The target, a bacterial beta-hydroxyacyl-ACP dehydratase, had this sequence: MTYAELSHAEKVERILKVLPQQKPFRYVDNIDYLDEEKVVGSYTFREDEWFYQGHFPGNPITPGVILLESMAQIGIASLAIHLFFLANRNPEDRITFFQSANVDFLYPVRPGDKVIVKAQKTFFKMGKIKADVQMYLSDETVVAKGTVIGMGVKKG

The starting design was an 80-residue minibinder: GDDDLSDEELRRLYASRLNIHFNYDDDDDVDDDEKSYDLSISVETPSGSYEFKFFGKGPINAEKRREILMKILRALSSII

Predicted complex (target, then binder):
Amino acid sequence: MTYAELSHAEKVERILKVLPQQKPFRYVDNIDYLDEEKVVGSYTFREDEWFYQGHFPGNPITPGVILLESMAQIGIASLAIHLFFLANRNPEDRITFFQSANVDFLYPVRPGDKVIVKAQKTFFKMGKIKADVQMYLSDETVVAKGTVIGMGVKKG
Amino acid sequence: GDDDLSDEELRRLYASRLNIHFNYDDDDDVDDDEKSYDLSISVETPSGSYEFKFFGKGPINAEKRREILMKILRALSSII
């Protein structure tokens, strides 16, 4: 059975298994939609995330860099892995690293918030993937948006 | 506190823009110990603008990637 013939759930399981980030640096809970152009995924920030003790004492707010990492894991890395599998290429030969990011942070994300990331691919070739990404809360408040370019670098 | 702020006030207080550019040439013709990278970061917040530049040596593997991400996190954690 080829990758393309797998169910959505089976494809997602394969993608999340290959995704190189693990706790405490994994910011993907689900991939709810995935095709050749788009991905929608989500992550719920927990009360006990390691960064809340320091950012900020008495006023926990998710750091913007962590929001960017969640957007990149969902919108760039997961989508790139999917596209490699569809092309019968091994995504494990390379890890995805950002080449550039241009992101506006528009609203605070706090412990307990679920964030939803939508990404639209605009470019995928020559070892690079570019996507327009948007992150929002369950009530549709947009908390971040921008453009991220990821590149594959050798694993080691 | 933040609980008393309207949505418009929260948006203005927390509005920021992050630009990151990572320049790395993964050219197989260059020896691993001769590879290098540079990383430019700019952040605009309601309270000011910040710029950071980092330079380092490659190659970029999984361990180096994590090292670079931690540098970015430490530089930005008090800002955004």

The site centered on a target strand running from F97 to F105. The binder's first strand paired with it through backbone hydrogen bonds, while its first helix rested against the target loop carrying Y107 and P108. Its second helix covered a hydrophobic patch formed by target V65, F97 and F98. All structures and verdicts on binding here came from computational predictions, not measurements. Each mutant was built on the baseline, the best design up to that point, and compared with it.

The first mutant was A15E+I72F. Binder A15, in a loop, only grazed target F105, whereas I72 in the second helix sat against target V65 and F98. The pair was expected to hurt. E15 remained peripheral, F72 found no stable partner, and nearby binder I68 lost target F97. The ring may have been too bulky for the space isoleucine had filled.

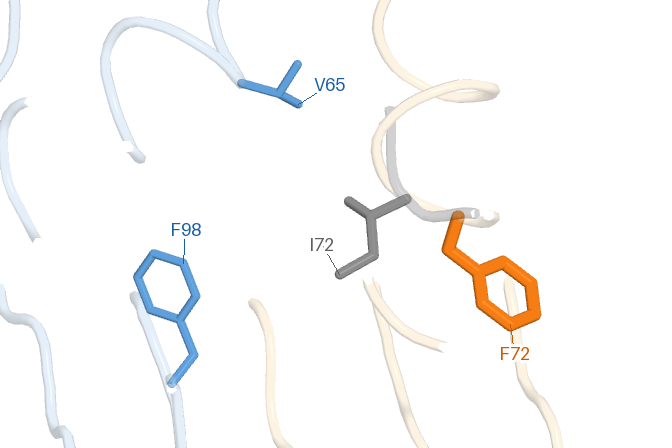
Binder I72F beside target V65 and F98, with the old side chain in gray, the new one in orange and target residues in blue. These views use one predicted model apiece and draw its polar contacts as dashes; the text counts only contacts that most of the models share.

In Y14D+R65Q+S77N, the first helix gave up a tyrosine that lay against target I61 and P108. In the second helix, R65 had formed a salt bridge with target E69 and touched I95, T96 and F97, while S77 had a backbone hydrogen bond to target H55. These replacements were predicted to hurt. N77 kept its bond, but Q65 retained only target F97, D14 had no lasting contact, and binder D7 and L10 lost interactions with target Y107. Losing either the ring or the salt bridge could have been responsible.

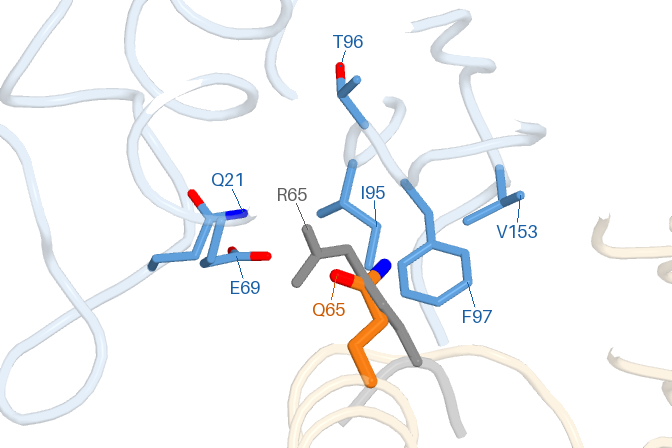
Binder R65Q with target E69, I95, T96 and F97.

R17K+I20V made conservative replacements in the pairing strand, where R17 formed a salt bridge with target D104 and I20 leaned on target F98. The computed effect was to hurt binding. K17 hardly reached target D104, and V20 kept the backbone bond to target A101 but no longer touched F98. Preserving charge and hydrophobicity was apparently not enough with shorter side chains.

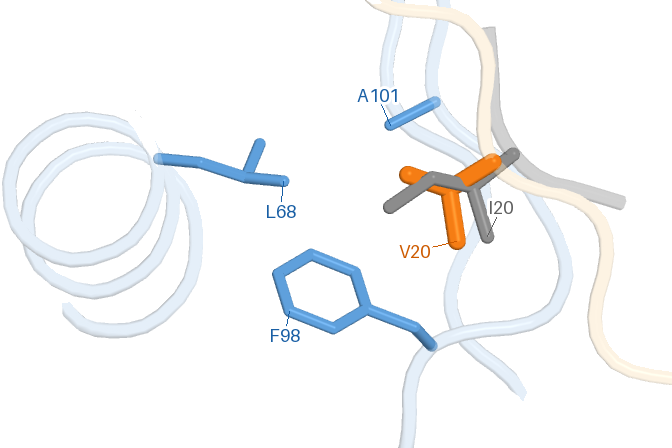
Binder I20V among target L68, F98 and A101.

L10E+L39K exchanged two leucines for charged residues. L10, in the first helix, rested on target Y107, and L39, in the second strand, just brushed target F98. This mutant was expected to hurt badly, and it could not be placed reliably on the target. Charges in hydrophobic positions may have disrupted the interface or the binder's own fold.

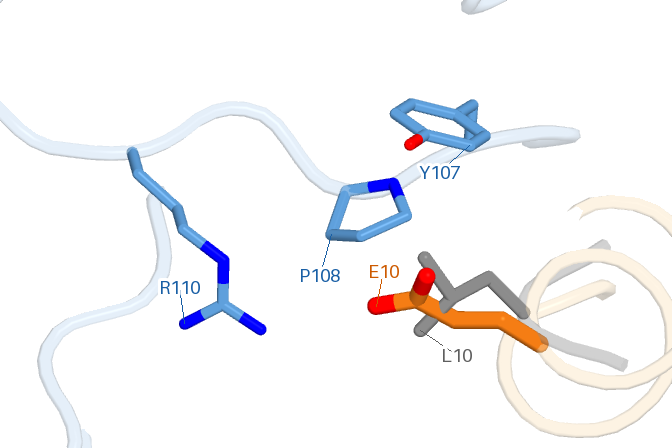
Binder L10E near target Y107, P108 and R110.

Next came Y24F+L76F+I80M. Binder loop residue Y24 touched target M151 and V153, L76 in the second helix met target V65, and the terminal I80 nestled against target G64 and F105. Together the replacements were expected to hurt. Although F24 added target F97, F76 lost its contact and M80 kept only a backbone bond to target H55. This end of the binder seemed to suit branched aliphatic side chains.

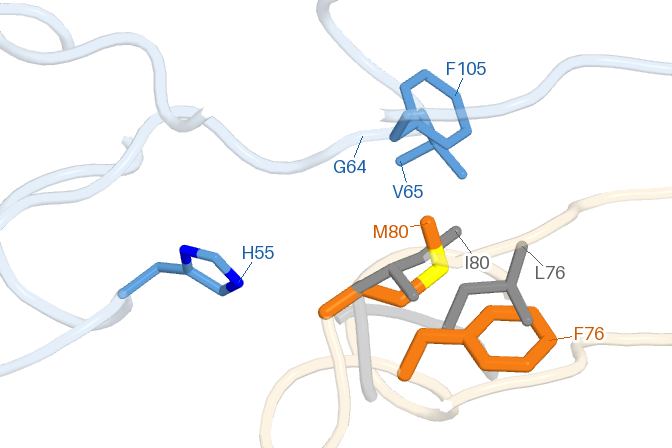
Binder I80M and L76F with target H55, G64, V65 and F105.

R11M+S16E+Y24F repeated the loop replacement beside target M151 and V153. It also changed R11, which lay on target Y107 from the first helix, and S16, whose backbone paired with target F105. The prediction was that this would hurt severely. No trustworthy bound arrangement emerged, so there were no contacts to explain the result or single out a replacement.

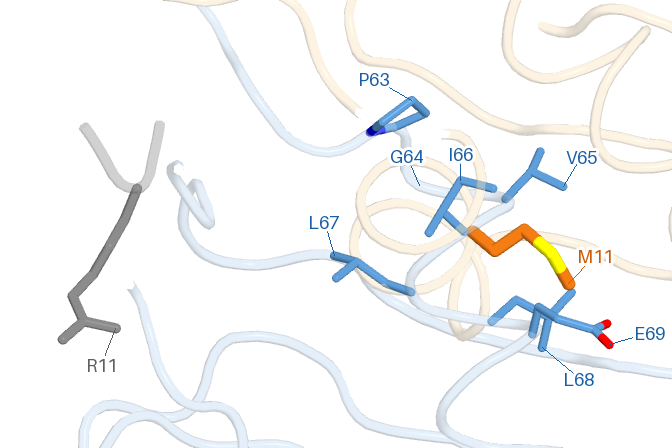
Binder R11M, with the mutant laid onto the earlier design's pose and target P63 through E69 drawn.

D2L+R65Y removed salt bridges from the binder's N-terminal loop to target R110 and from its second helix to target E69. The combination was expected to help, and it became the baseline. L2 settled against target N59, while Y65 hydrogen-bonded to target E69 and packed against F97 and F98. Tyrosine plausibly suited this spot by offering a hydroxyl to the acid and a ring to the aromatic patch, although L2 may have shared the credit.

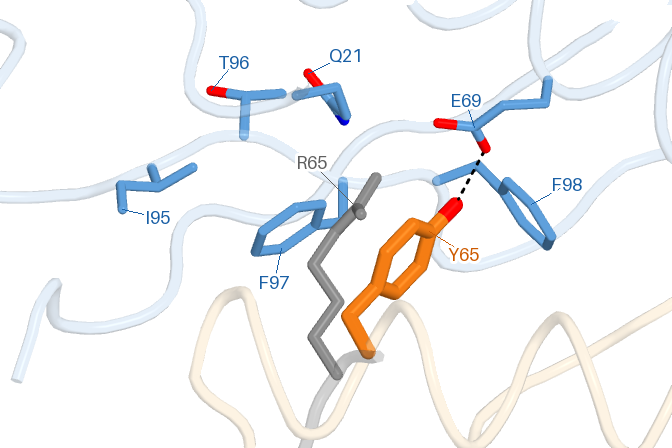
Binder R65Y with target E69, I95, F97 and F98.

On that background, S77W+S78I+I80D reworked the C-terminus. Binder S77 and I80 made backbone bonds to target H55, I80 also touched target F105, and S78 skimmed target F56. These changes were predicted to hurt. W77 engaged target G54 and H55, but I78 had no steady partner and D80 traded its earlier contacts for target F56. A carboxylate was probably a poor substitute for isoleucine beside target F105.

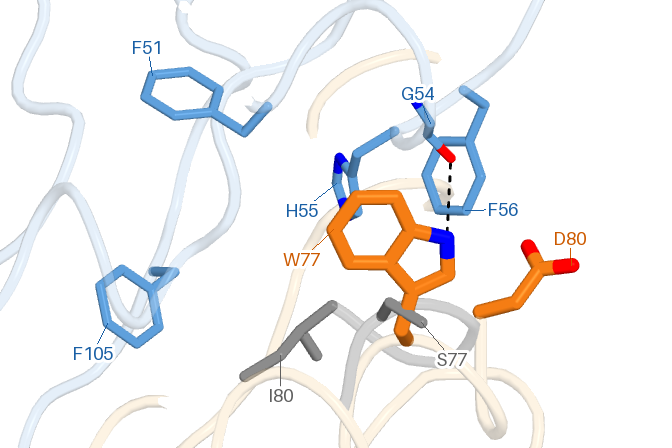
Binder S77W and I80D with target G54, H55, F56 and F105.

R17H+I60M+Y65E altered the arginine paired with target D104, a loop isoleucine at the fringe of target V153 and K154, and the new tyrosine. The set was expected to hurt. H17 hydrogen-bonded to target N102 and D104, and M60 reached target F97 and V153, but E65 brought a negative charge close to target E69. That repulsion, along with the lost salt bridge, may have outweighed the added packing.

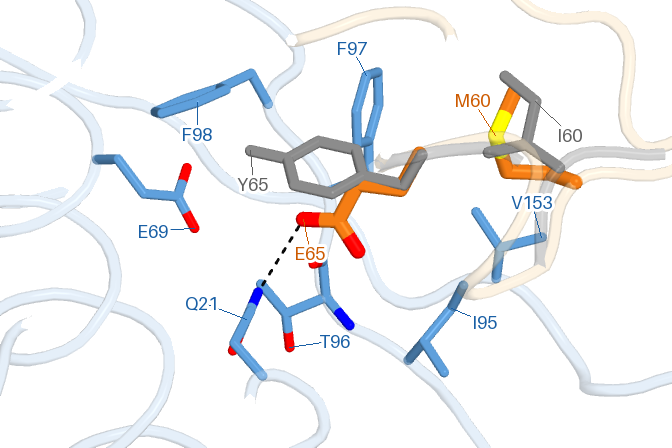
Binder Y65E and I60M with target Q21, E69, F97 and V153.

F22K+Y65L replaced two binder rings: F22 in the pairing strand, which contacted target F98, Q99 and M151, and Y65, which contacted target E69, F97 and F98. Modelling suggested this would hurt greatly, and it yielded no dependable placement of the binder. A lysine in such hydrophobic surroundings was a likely liability, though its effect could not be separated from the leucine's.

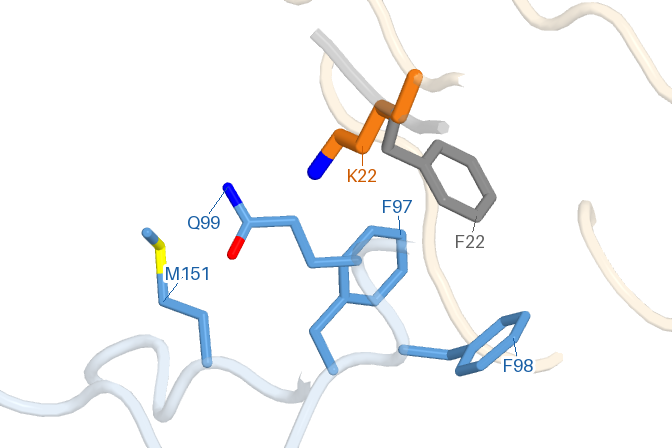
Binder F22K with target F97, F98, Q99 and M151.

S16F+D26W introduced two rings. Binder S16 paired with the backbone of target F105, while loop residue D26 formed a salt bridge with target R94 and bonded to the backbone of target K154. This mutant was expected to hurt. F16 added packing on target F105 and W26 lay across target Q99, M151 and V153, but binder F22 and Y24 lost M151, and the loop's salt bridges disappeared. Tryptophan appeared to displace existing contacts to make its own.

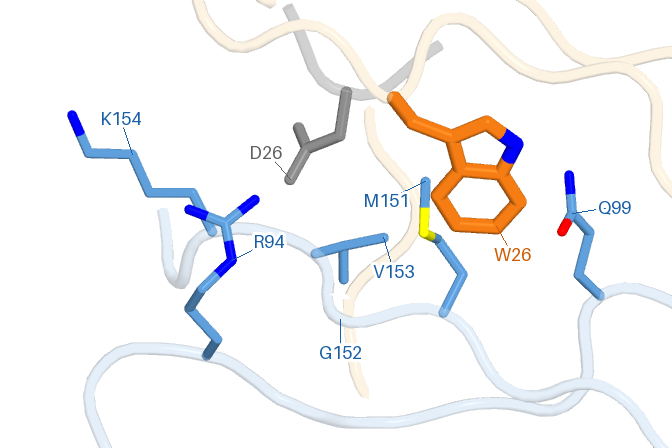
Binder D26W with target R94, Q99, M151, V153 and K154.

In Y24L+D28G+I80H, the outgoing binder residues all sat in loops: Y24 on target M151, D28 in a salt bridge with target K154, and I80 against target H55 and F105. The replacements were predicted to hurt a great deal. L24 held its contact, but G28 had none, H80 merely grazed target F56, and binder D26 lost target R94. Loosening the acidic loop and the C-terminus together could explain the size of the drop.

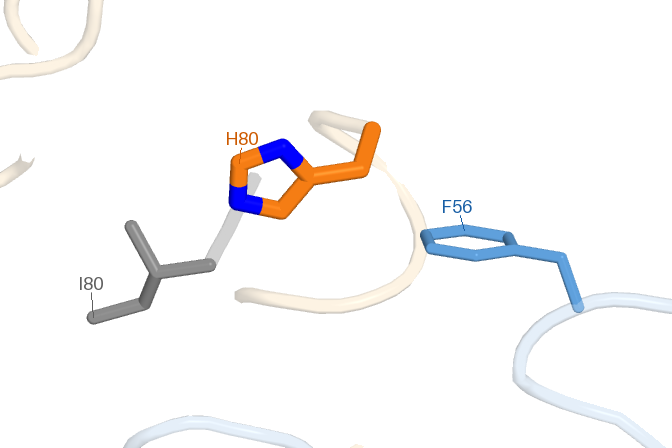
Binder I80H near target F56, with the old binder laid onto the new pose.

N19E+F22L+L73H involved the pairing strand and the second helix. N19 lightly touched target A101 and N102, F22 lay against target F98, Q99 and M151, and L73 met target W50 and P63. This mutant was expected to help and took over as the baseline. E19 stayed marginal, L22 gained a further backbone hydrogen bond to target Q99, and H73 packed against target F25 and V65. Binder A62 now paired with the backbone of target K154, and Y65 switched its hydrogen bond from target E69 to the F98 backbone. The smaller leucine may have let the binder settle differently, but no replacement was tested alone.

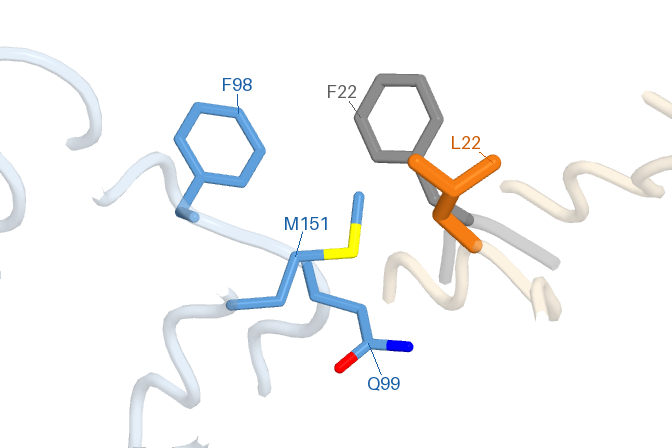
Binder F22L with target F98, Q99 and M151.

Y14F+P59K+R66Q removed the hydroxyl from the ring on target I61 and P108, and changed loop and second-helix residues with no consistent target contact. It was expected to make little difference, so the baseline stood. F14 kept the same partners, and K59 and Q66 remained unengaged. Alongside the earlier Y14D mutant, this suggested that the ring mattered more than its hydroxyl.

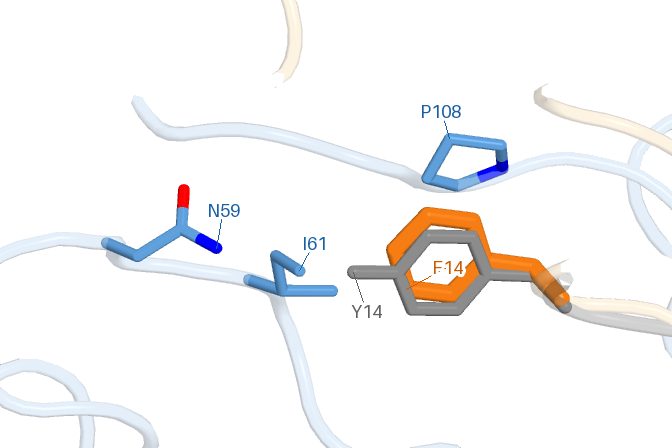
Binder Y14F with target N59, I61 and P108.

S16R+D26W+I72V changed the serine paired with target F105, the aspartate bridged to target R94 and the isoleucine on target F98. The predicted effect was to hurt binding. R16 added packing on target F105, but W26 again gave up the salt bridge for target Q99, M151 and V153, while binder L22 lost M151. V72 scarcely touched target V65. Crowding by tryptophan and the shorter reach of valine were both plausible causes.

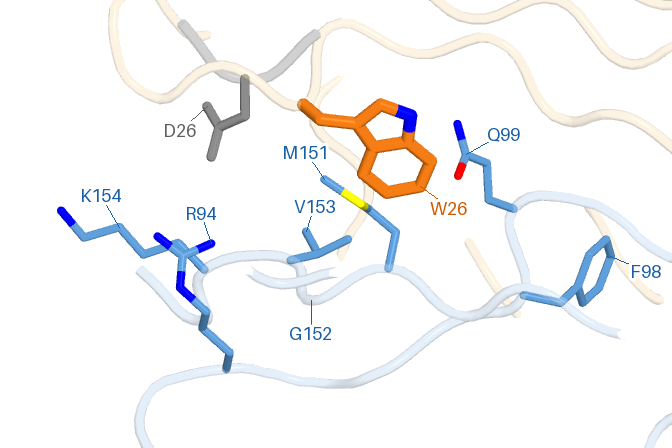
Binder D26W amid target R94, F98, Q99, M151 and V153.

D26M+Y65K+H73Y replaced the same partner of target R94, the tyrosine on target F97 and F98, and the histidine on target F25 and V65. These replacements were expected to hurt. Y73 preserved the histidine's contacts, but K65 lost the bond to target F98, and M26 took up target M151 as binder L22 lost it. The resemblance to D26W hinted that hydrophobic residues at binder position 26 competed with position 22.

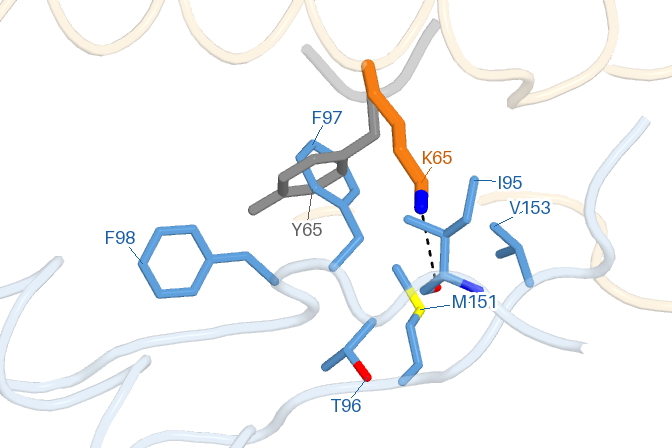
Binder Y65K with target I95, T96, F97 and F98.

The best design overall carried D2L+N19E+F22L+R65Y+L73H. Its interface was modelled with confidence, and it was predicted to bind far better than the start: GLDDLSDEELRRLYASRLEIHLNYDDDDDVDDDEKSYDLSISVETPSGSYEFKFFGKGPINAEKYREILMKIHRALSSII

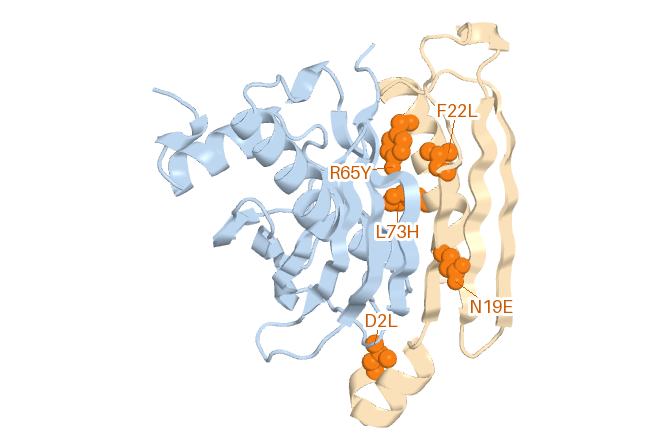
The whole final complex, with the target in pale blue, the binder in pale orange and side chains that differ from the start as orange spheres.

Against this target, the predictions favored a binder strand whose positions 16, 18, 20 and 22 paired with target F105, V103, A101 and Q99. Along it, they preferred arginine at 17 for target D104, isoleucine at 20 for target F98, and a hydrophobic residue such as leucine at 22. The first helix did best with leucine at 10 and an aromatic ring at 14, covering target Y107 and P108. In the second helix, the favored set was tyrosine at 65 beside target F97 and F98, isoleucine at 72, histidine at 73 and leucine at 76, followed by a terminal isoleucine at 80. Aspartate at binder position 26 supplied the salt bridge to target R94.

Because replacements always came in groups, these preferences were inferences. The predictions argued against charges at binder positions 10, 14, 22 and 80, an acid facing target E69, larger rings at binder 72 and 76, shorter side chains at binder 20 and 72, and hydrophobic residues at binder 26 that gained contacts at their neighbors' expense.